# Fitting a nanobody to a greasy, acidic surface

How does a binder cover exposed hydrophobic side chains without stranding the charges beside them? This site, on a bleomycin resistance family protein from candidate-phyla bacteria, mixes aromatic and aliphatic residues with carboxylates across a sheet and a neighbouring helix. Removing water favors the first kind and penalizes the second.

Target sequence: MTKLTGITTELMVDDMEKSIDFYREVLGFKIILSEPKSDPFFVILQNGKVDLMLYQRKQFAEEIPSFKKIPVGGSIALYIGVENITSFFDDIKSKVKIIQPLHKTGYGSVEFSCEDYNGYLLMFHEGN

Starting nanobody: EVQLVESGGGLVQPGGSLRLSCTASGMTSYFNIMGWYRQAPGNQRELAATIISEGLPYYADSVKGRFTISRDKNTVYLQMNSLKPEDTAVYYCHLIAIDYNRRVARYWGQGTQVTVSS

Modelled complex:
């Protein structure tokens, strides 16, 4: 029986510089890889145990033409665990488009959600 | 330990073709990028072409349309067509490996000389 060994999140972006700025300046991610090192088409961002890969649309569309017309922001959500979620929410709430404000779920977690620069839904949670 | 074994360099006339290959062994990463950098005499090492494990290639503007990168598991190939004297350089196989601890490591081959000369 084949077993899957992992998954890695890759997000297509239209403006790499703006996308990086959002994750770095608003969400506290750091760049752990840029390829090439200047003006990259591909980066890996990290905050704690969370990794995200960003891919420039231009490179995707050169090899997979259907990506040329697919809007960034897709119909996915990233469910992201965070420490001190109330403080985190207070720190960023005025800097992002909040989709669901801070609230307690029926299962004991505290959550909120926002969009990233490209419209990707980020759902932050703590607890449970 | 990770090792990169390159082959395929040589001397060709302008307009000619060469095919480079590089095989990586000893990798423990689950995500990696393989490709080719090149270094002409007196210049800094620059990216020529790279391919991510999902199979999407990237090319520097100076080689786009003339070079084709491809990959079969741990072996990366660079087909170089319509070679120009400006392509003369040492070509280095390049591997970026990312492990389960999210550590990034870069590895280089020993380099193979490509000389385009009339």
């Amino acid at each position: 029986m084949t077993k899957l060994t992992g998954i890695t999140t890759e997000l297509m972006v239209d403006d790499m510089e703006k996308s990086i700025d959002f994750y770095r300046e608003v969400l506290g991610f750091k760049i752990i890889l840029s390829e090439p090192k200047s003006d990259p088409f591909f980066v890996i961002l990290q905050n704690g145990k969370v990794d995200l890969m960003l891919y420039q649309r231009k490179q995707f569309a050169e090899e997979i033409p259907s990506f040329k017309k697919i809007p960034v922001g897709g119909s996915i959500a990233l469910y992201i665990g965070v420490e001190n979620i109330t403080s985190f929410f207070d720190d960023i709430k005025s800097k992002v488009k909040i989709i669901q404000p801070l609230h307690k779920t029926g299962y004991g977690s505290v959550e909120f959600s926002c969009e990233d620069y490209n419209g990707y839904l980020l759902m932050f949670h703590e607890g449970n | 330990e990770v090792q990169l074994v390159e082959s395929g360099g040589g001397l060709v006339q302008p307009g000619g073709s060469l095919r480079l290959s590089c095989t990586a062994s000893g990798m423990t990463s689950y995500f990696n990028i393989m490709g080719w950098y090149r270094q002409a005499p007196g210049n800094q090492r620059e990216l020529a072409a790279t391919i991510i494990s999902e199979g999407l290639p990237y090319y520097a503007d100076s080689v786009k349309g003339r070079f084709t990168i491809s990959r079969d598991k741990n072996t990366v190939y660079l087909q170089m067509n319509s070679l120009k004297p400006e392509d003369t350089a040492v070509y280095y196989c390049h591997l970026i490996a990312i492990d389960y601890n999210r550590r990034v490591a870069r590895y280089w081959g020993q380099g193979t000389q490509v000389t385009v000369s009339s």

All structures and binding outcomes here are computed, and none has been tested by experiment. Numbering is sequential along each chain and follows no antibody scheme.

Initially, the binder's CDR1 lies over target Phe42, CDR2 spans target Phe41 and the helix, and CDR3 follows the strand carrying target Leu33. Each trial modifies the current lead, the best design so far.

## The sheet and its borders

Trial 1. With I52E and Y100F in place, predicted binding is weaker than for the starting design. Binder Ile52 rests against target Phe42 and Tyr55, while binder Tyr100 has no lasting contact. The variant cannot be placed reliably. Burying a carboxylate among rings may be costly, but neither swap is tested alone.

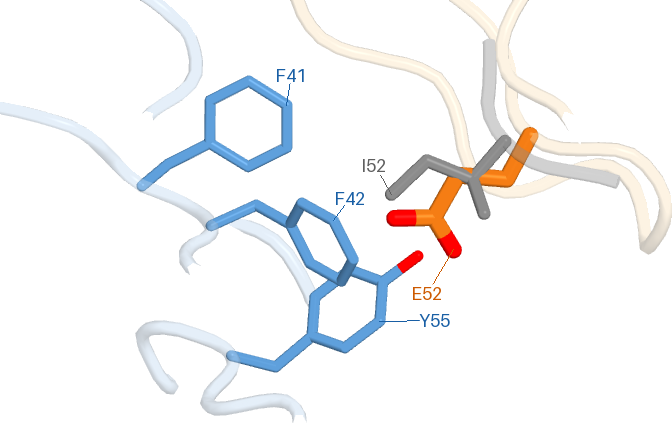
I52E overlaid on the earlier pose, with the old side chain gray, the new one orange, and target Phe41, Phe42 and Tyr55 blue. The close-ups each come from a single predicted structure, whose polar contacts are dashed; the description keeps to bonds found in a majority of the models.

Trial 2. Y30M with I96L: a worse predicted binder. Binder Tyr30 has no steady partner, whereas binder Ile96 meets target Leu33 and Glu35. Leucine branches differently and might spoil that fit, though no dependable pose emerges to show it.

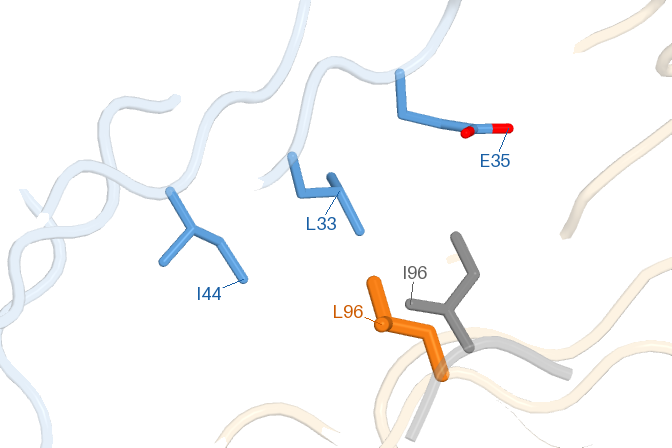
I96L beside target Leu33, Glu35 and Ile44.

Trial 3. Under R102D, predicted binding is better, and the swap is kept. Binder Arg102 forms a salt bridge with target Asp51 and hydrogen bonds to the backbone of target Gly48 and Lys49. Aspartate instead hydrogen bonds to target Gln46 and brings its negative charge near Asp51. These local contacts do not explain the gain, although a new salt bridge from binder Asp61 to target Lys58 may contribute.

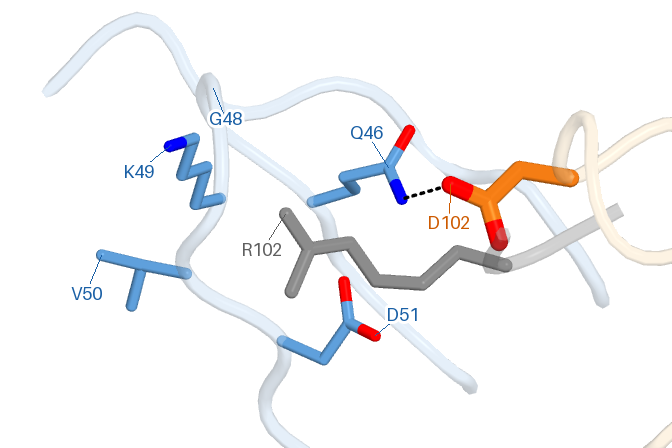
R102D near target Gln46, Gly48, Lys49 and Asp51.

Trial 4. With G55T and P57K in place, modelled binding is stronger than for the current lead, and both carry forward. Binder Gly55 only grazes target Glu63, whereas threonine reaches target Phe60 and Ile64. Binder Lys57 lies against Glu63, as proline does, and binder Leu56 gains target Phe41 and Gln59. Fuller coverage near the helix plausibly explains the pair's benefit.

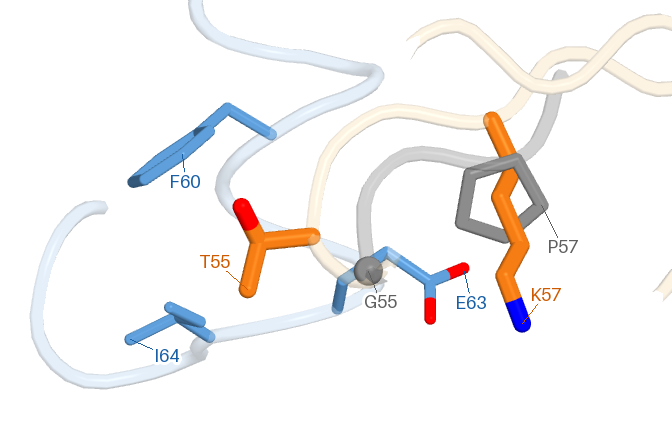
G55T and P57K by target Phe60, Glu63 and Ile64, with the old binder overlaid on the new pose.

Trial 5. Y58E, I98P and D102Y: a far worse binder in the prediction, with no trustworthy pose. In the current lead, binder Tyr58 touches target Phe41, binder Ile98 brushes target Ile44, and binder Asp102 sits near target Asp51. Glutamate adds negative charge facing an acidic surface, proline restricts the loop and tyrosine adds bulk. Any could be responsible.

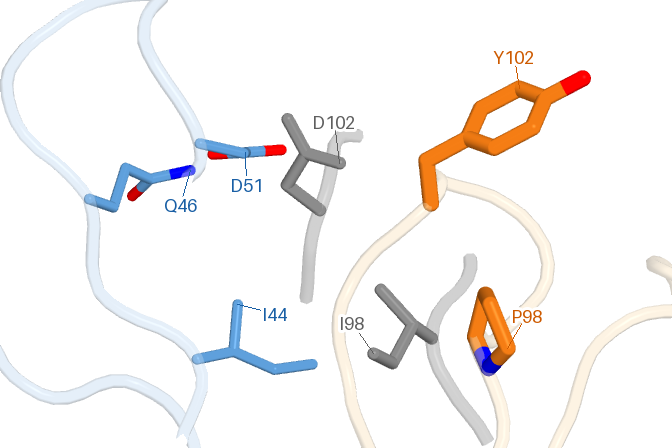
D102Y and I98P overlaid on the earlier pose, near target Ile44, Gln46 and Asp51.

## CDR2 and the aromatic patch

Trial 6. Under T50I and I52M, expected binding is far worse. Binder Thr50 and Ile52 both lean on target Phe41, and Ile52 also meets target Phe42. The variant finds no convincing pose, suggesting that hydrophobic character alone is insufficient here.

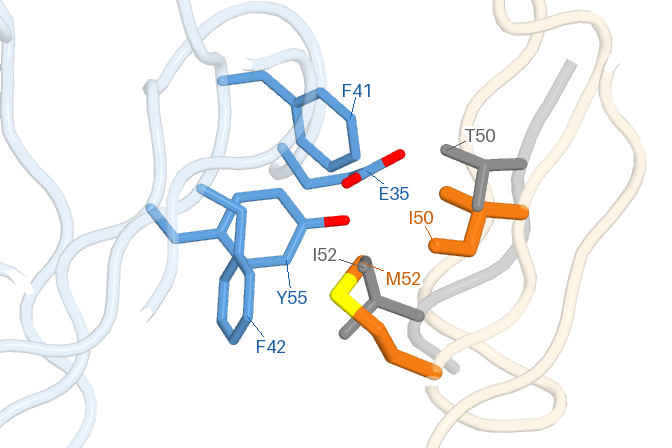
I52M and T50I with target Glu35, Phe41, Phe42 and Tyr55.

Trial 7. With I52K and V104I in place, predicted binding is far weaker than for the current lead. Binder Ile52 covers target Phe41 and Phe42, and binder Val104 contacts target Ile32. One swap introduces charge and the other bulk, but the variant's placement is too uncertain to say which matters.

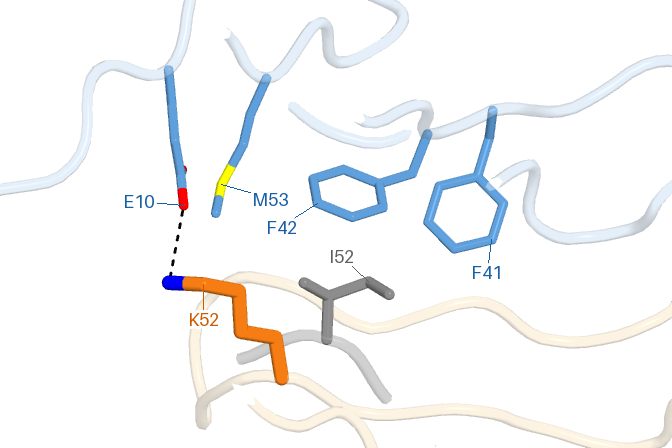
I52K near target Glu10, Phe41, Phe42 and Met53.

Trial 8. L56A: a worse predicted binder. Binder Leu56 nestles among target Phe41, Phe42, Tyr55, Gln59 and Phe60, while alanine reaches only Tyr55. The lost packing probably outweighs gains elsewhere, including a backbone hydrogen bond from binder Lys57 to target Tyr55.

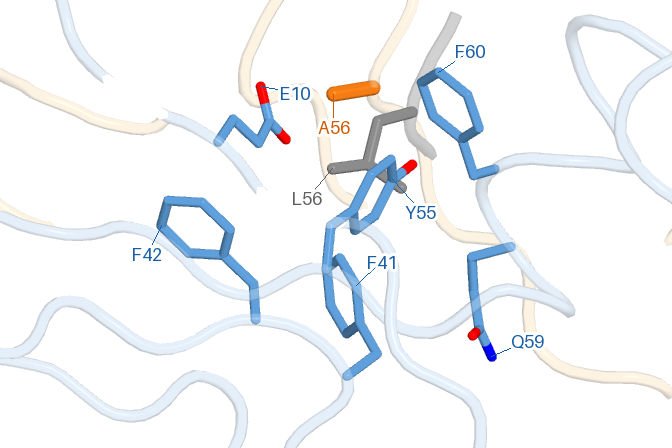
L56A among target Phe41, Phe42, Tyr55, Gln59 and Phe60.

Trial 9. Under I52L and V104D, computed binding is far worse, and no clear pose results. The swaps reshape binder Ile52, which lies on target Phe41 and Phe42, and put a charge where binder Val104 meets target Ile32. Aspartate is a poor partner for a hydrocarbon, but its effect is not isolated.

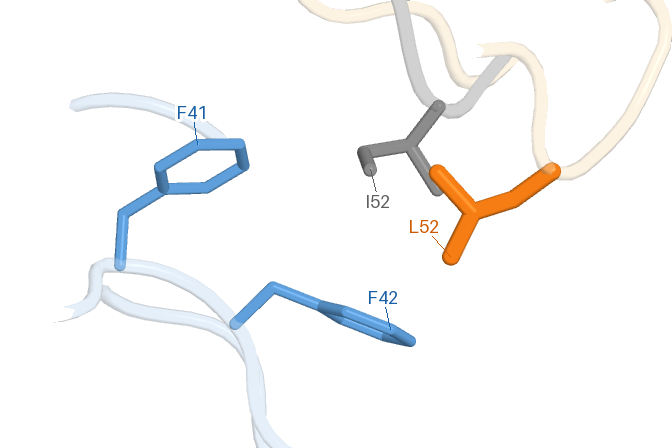
I52L against target Phe41 and Phe42.

Trial 10. With Y58K in place, predicted binding is stronger than for the current lead, so lysine stays. Binder Lys58 preserves tyrosine's contact with target Phe41 and adds target Gln59, while binder Val104 picks up target Leu33. Lysine may suit this spot because its methylenes can lie on a ring while its charge complements the acidic surroundings.

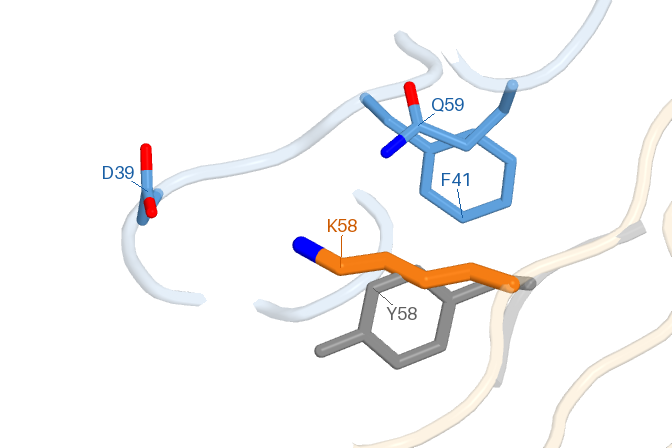
Y58K with target Asp39, Phe41 and Gln59.

Trial 11. I52K with D102L: essentially no change in predicted binding, and neither is retained. Binder Lys52 keeps isoleucine's contact with target Phe42, loses target Phe41 and forms a salt bridge with target Glu10. Binder Leu102 rests against target Asp51, removing a like-charge pairing but also the hydrogen bond to target Gln46. Binder Leu56 loses some packing, so gains and losses may cancel.

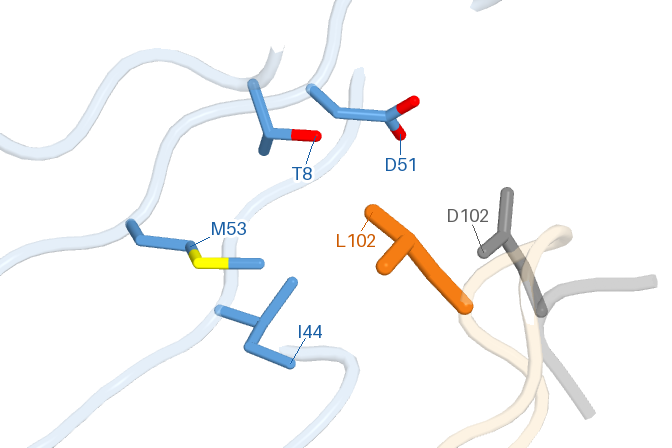
D102L near target Thr8, Ile44, Asp51 and Met53, with the old binder overlaid on the new pose.

Trial 12. Under I33M, T50D and L56Y, modelled binding is far worse. Binder Ile33 touches target Leu33 and Phe42, binder Thr50 touches target Phe41, and binder Leu56 fills the aromatic patch. Aspartate might repel target Glu35, or tyrosine might crowd the rings. Without a reliable pose, both remain guesses.

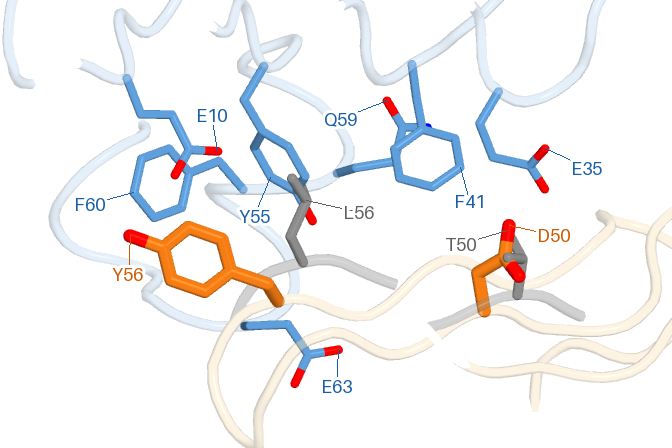
L56Y and T50D near target Glu35, Phe41, Tyr55 and Phe60.

Trial 13. With F31L and K58R in place, expected binding is weaker than for the current lead. Binder Arg58 keeps lysine's contact with target Phe41, trades target Gln59 for Pro36, and engages target Asp39 through a salt bridge and a backbone hydrogen bond. However, binder Phe31 covers target Phe42, Ile44 and Met53, and leucine only skims the latter two. Losing the ring is the likelier cost.

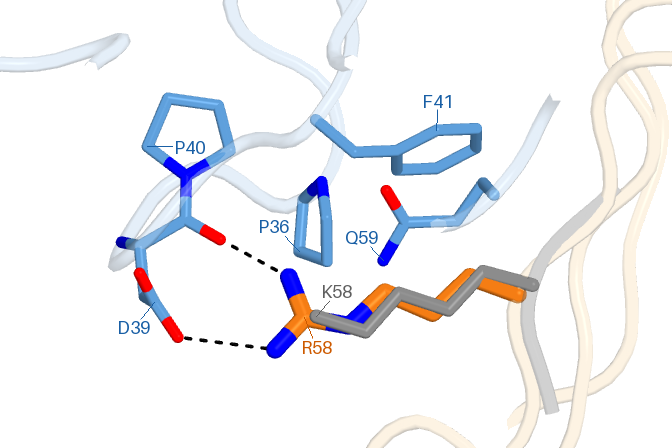
K58R beside target Pro36, Asp39, Phe41 and Gln59.

Trial 14. I52K, S53G and L56A: a better predicted binder, and all three carry forward. Binder Lys52 retains isoleucine's contacts with target Phe41 and Phe42, adds target Tyr55, and forms salt bridges with target Glu10 and Glu63. Binder Ala56 keeps only target Gln59 from leucine's broad footprint, and binder position 53 has no steady contact before or after.

Since L56A alone is unfavorable, the swaps appear to depend on one another. Alanine may open room for lysine, while glycine may let the loop adjust.

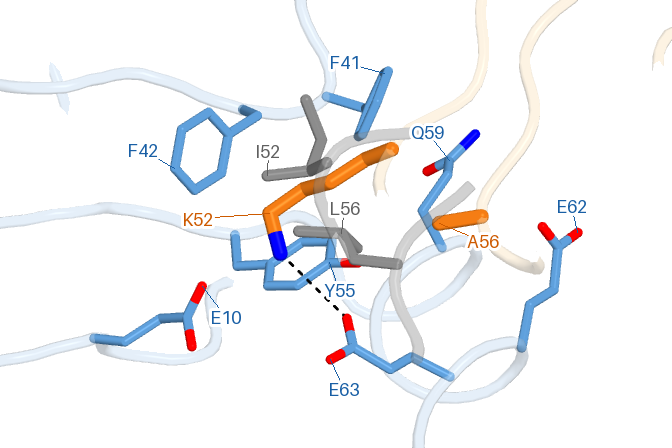
L56A and I52K among target Glu10, Phe41, Phe42, Tyr55, Gln59 and Glu63.

## From the helix across the strands

Trial 15. Under A56I and I96T, predicted binding is far worse, with no credible pose. Binder Ala56 sits against target Gln59, and binder Ile96 against target Leu33 and Glu35. A branched residue at 56 could crowd binder Lys52, and threonine at 96 offers less nonpolar surface. The two effects cannot be separated.

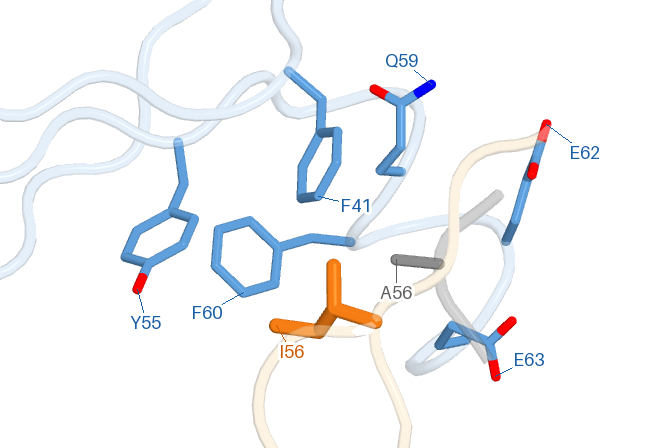
A56I near target Phe41, Tyr55, Gln59 and Glu63.

Trial 16. With Y30F in place, computed binding is about the same as for the current lead, which keeps tyrosine. Binder Tyr30 scarcely reaches target Thr8 and Met53, and phenylalanine makes no persistent contact. The hydroxyl seems to matter little.

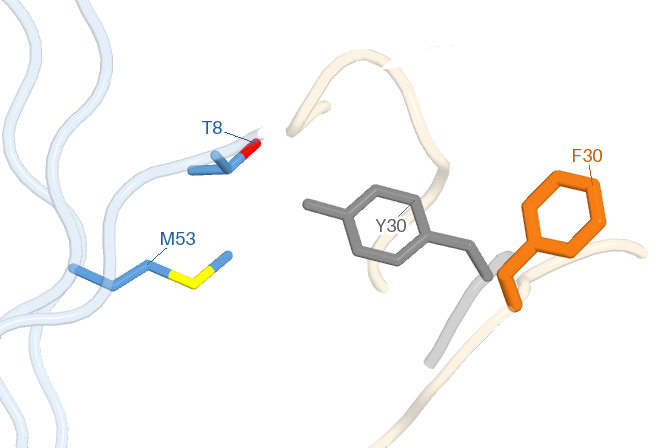
Y30F with target Thr8 and Met53.

Trial 17. K52I with I98F: a far worse predicted binder. Binder Ile52 still contacts target Phe41, Phe42 and Tyr55, but cannot reproduce lysine's salt bridges to target Glu10 and Glu63. Binder residue 98 switches from target Ile44 to Met53. Lost charge pairing is a plausible cause, although the new ring may share the blame.

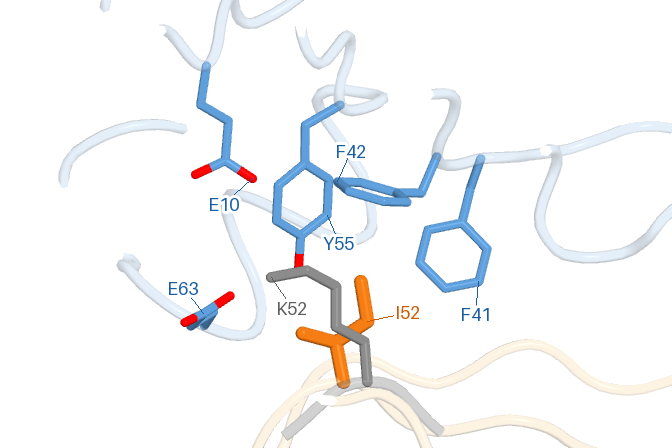
K52I among target Glu10, Phe41, Phe42, Tyr55 and Glu63.

Trial 18. Under I33F and D102L, predicted binding is better, and both are kept. Binder Phe33 retains isoleucine's contacts with target Glu35 and Phe42 and extends to target Leu33 and Phe41. Binder Leu102 touches target Asp51 without aspartate's repulsion and also reaches target Met53. Together they apparently outweigh the loss of the salt bridge between binder Lys52 and target Glu10.

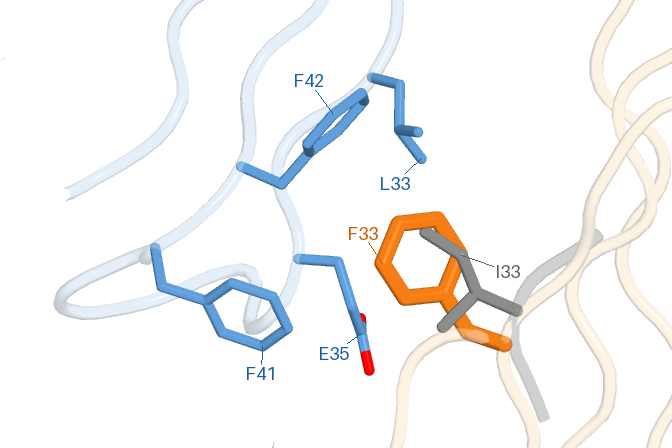
I33F against target Leu33, Glu35, Phe41 and Phe42.

## The whole interface

The best design comes from trial 18 and is predicted to bind far better than the start, with a confidently modelled interface. Its net swaps are I33F, I52K, S53G, G55T, L56A, P57K, Y58K and R102L.

Final nanobody: EVQLVESGGGLVQPGGSLRLSCTASGMTSYFNFMGWYRQAPGNQRELAATIKGETAKKYADSVKGRFTISRDKNTVYLQMNSLKPEDTAVYYCHLIAIDYNLRVARYWGQGTQVTVSS

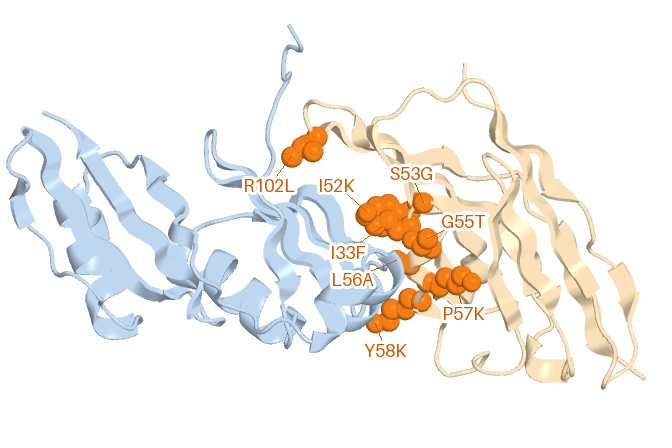
The final complex, with the target pale blue, the binder pale orange and side chains that differ from the start as orange spheres.

The predictions favor broad hydrophobic coverage of the sheet. Aromatic binder residues Phe31 and Phe33 meet target Phe42, while aliphatic binder residues Ile96, Ile98 and Val104 gather around target Leu33. Neutral binder Leu102 lies against target Asp51 and Met53.

Where rings meet acids, the predictions favor lysine. In the final model, binder Lys52 and Lys58 both lie on target Phe41 and pair with target Glu63 and Asp39, respectively. Lys52 is part of an improvement only alongside the small binder residues Gly53 and Ala56. Hydroxyls on binder Tyr37 and Thr50 hydrogen bond to target Glu35, and binder Lys57 makes backbone hydrogen bonds with target Gln59 and Glu62.

They disfavor designs with acids at binder positions 50, 52, 58 or 104, without the ring at 31, or with Ile96 replaced, although each warning comes from combined swaps. Above all, they favor choosing neighbouring CDR2 side chains together, so that covering the target's rings leaves a way to pair with its carboxylates.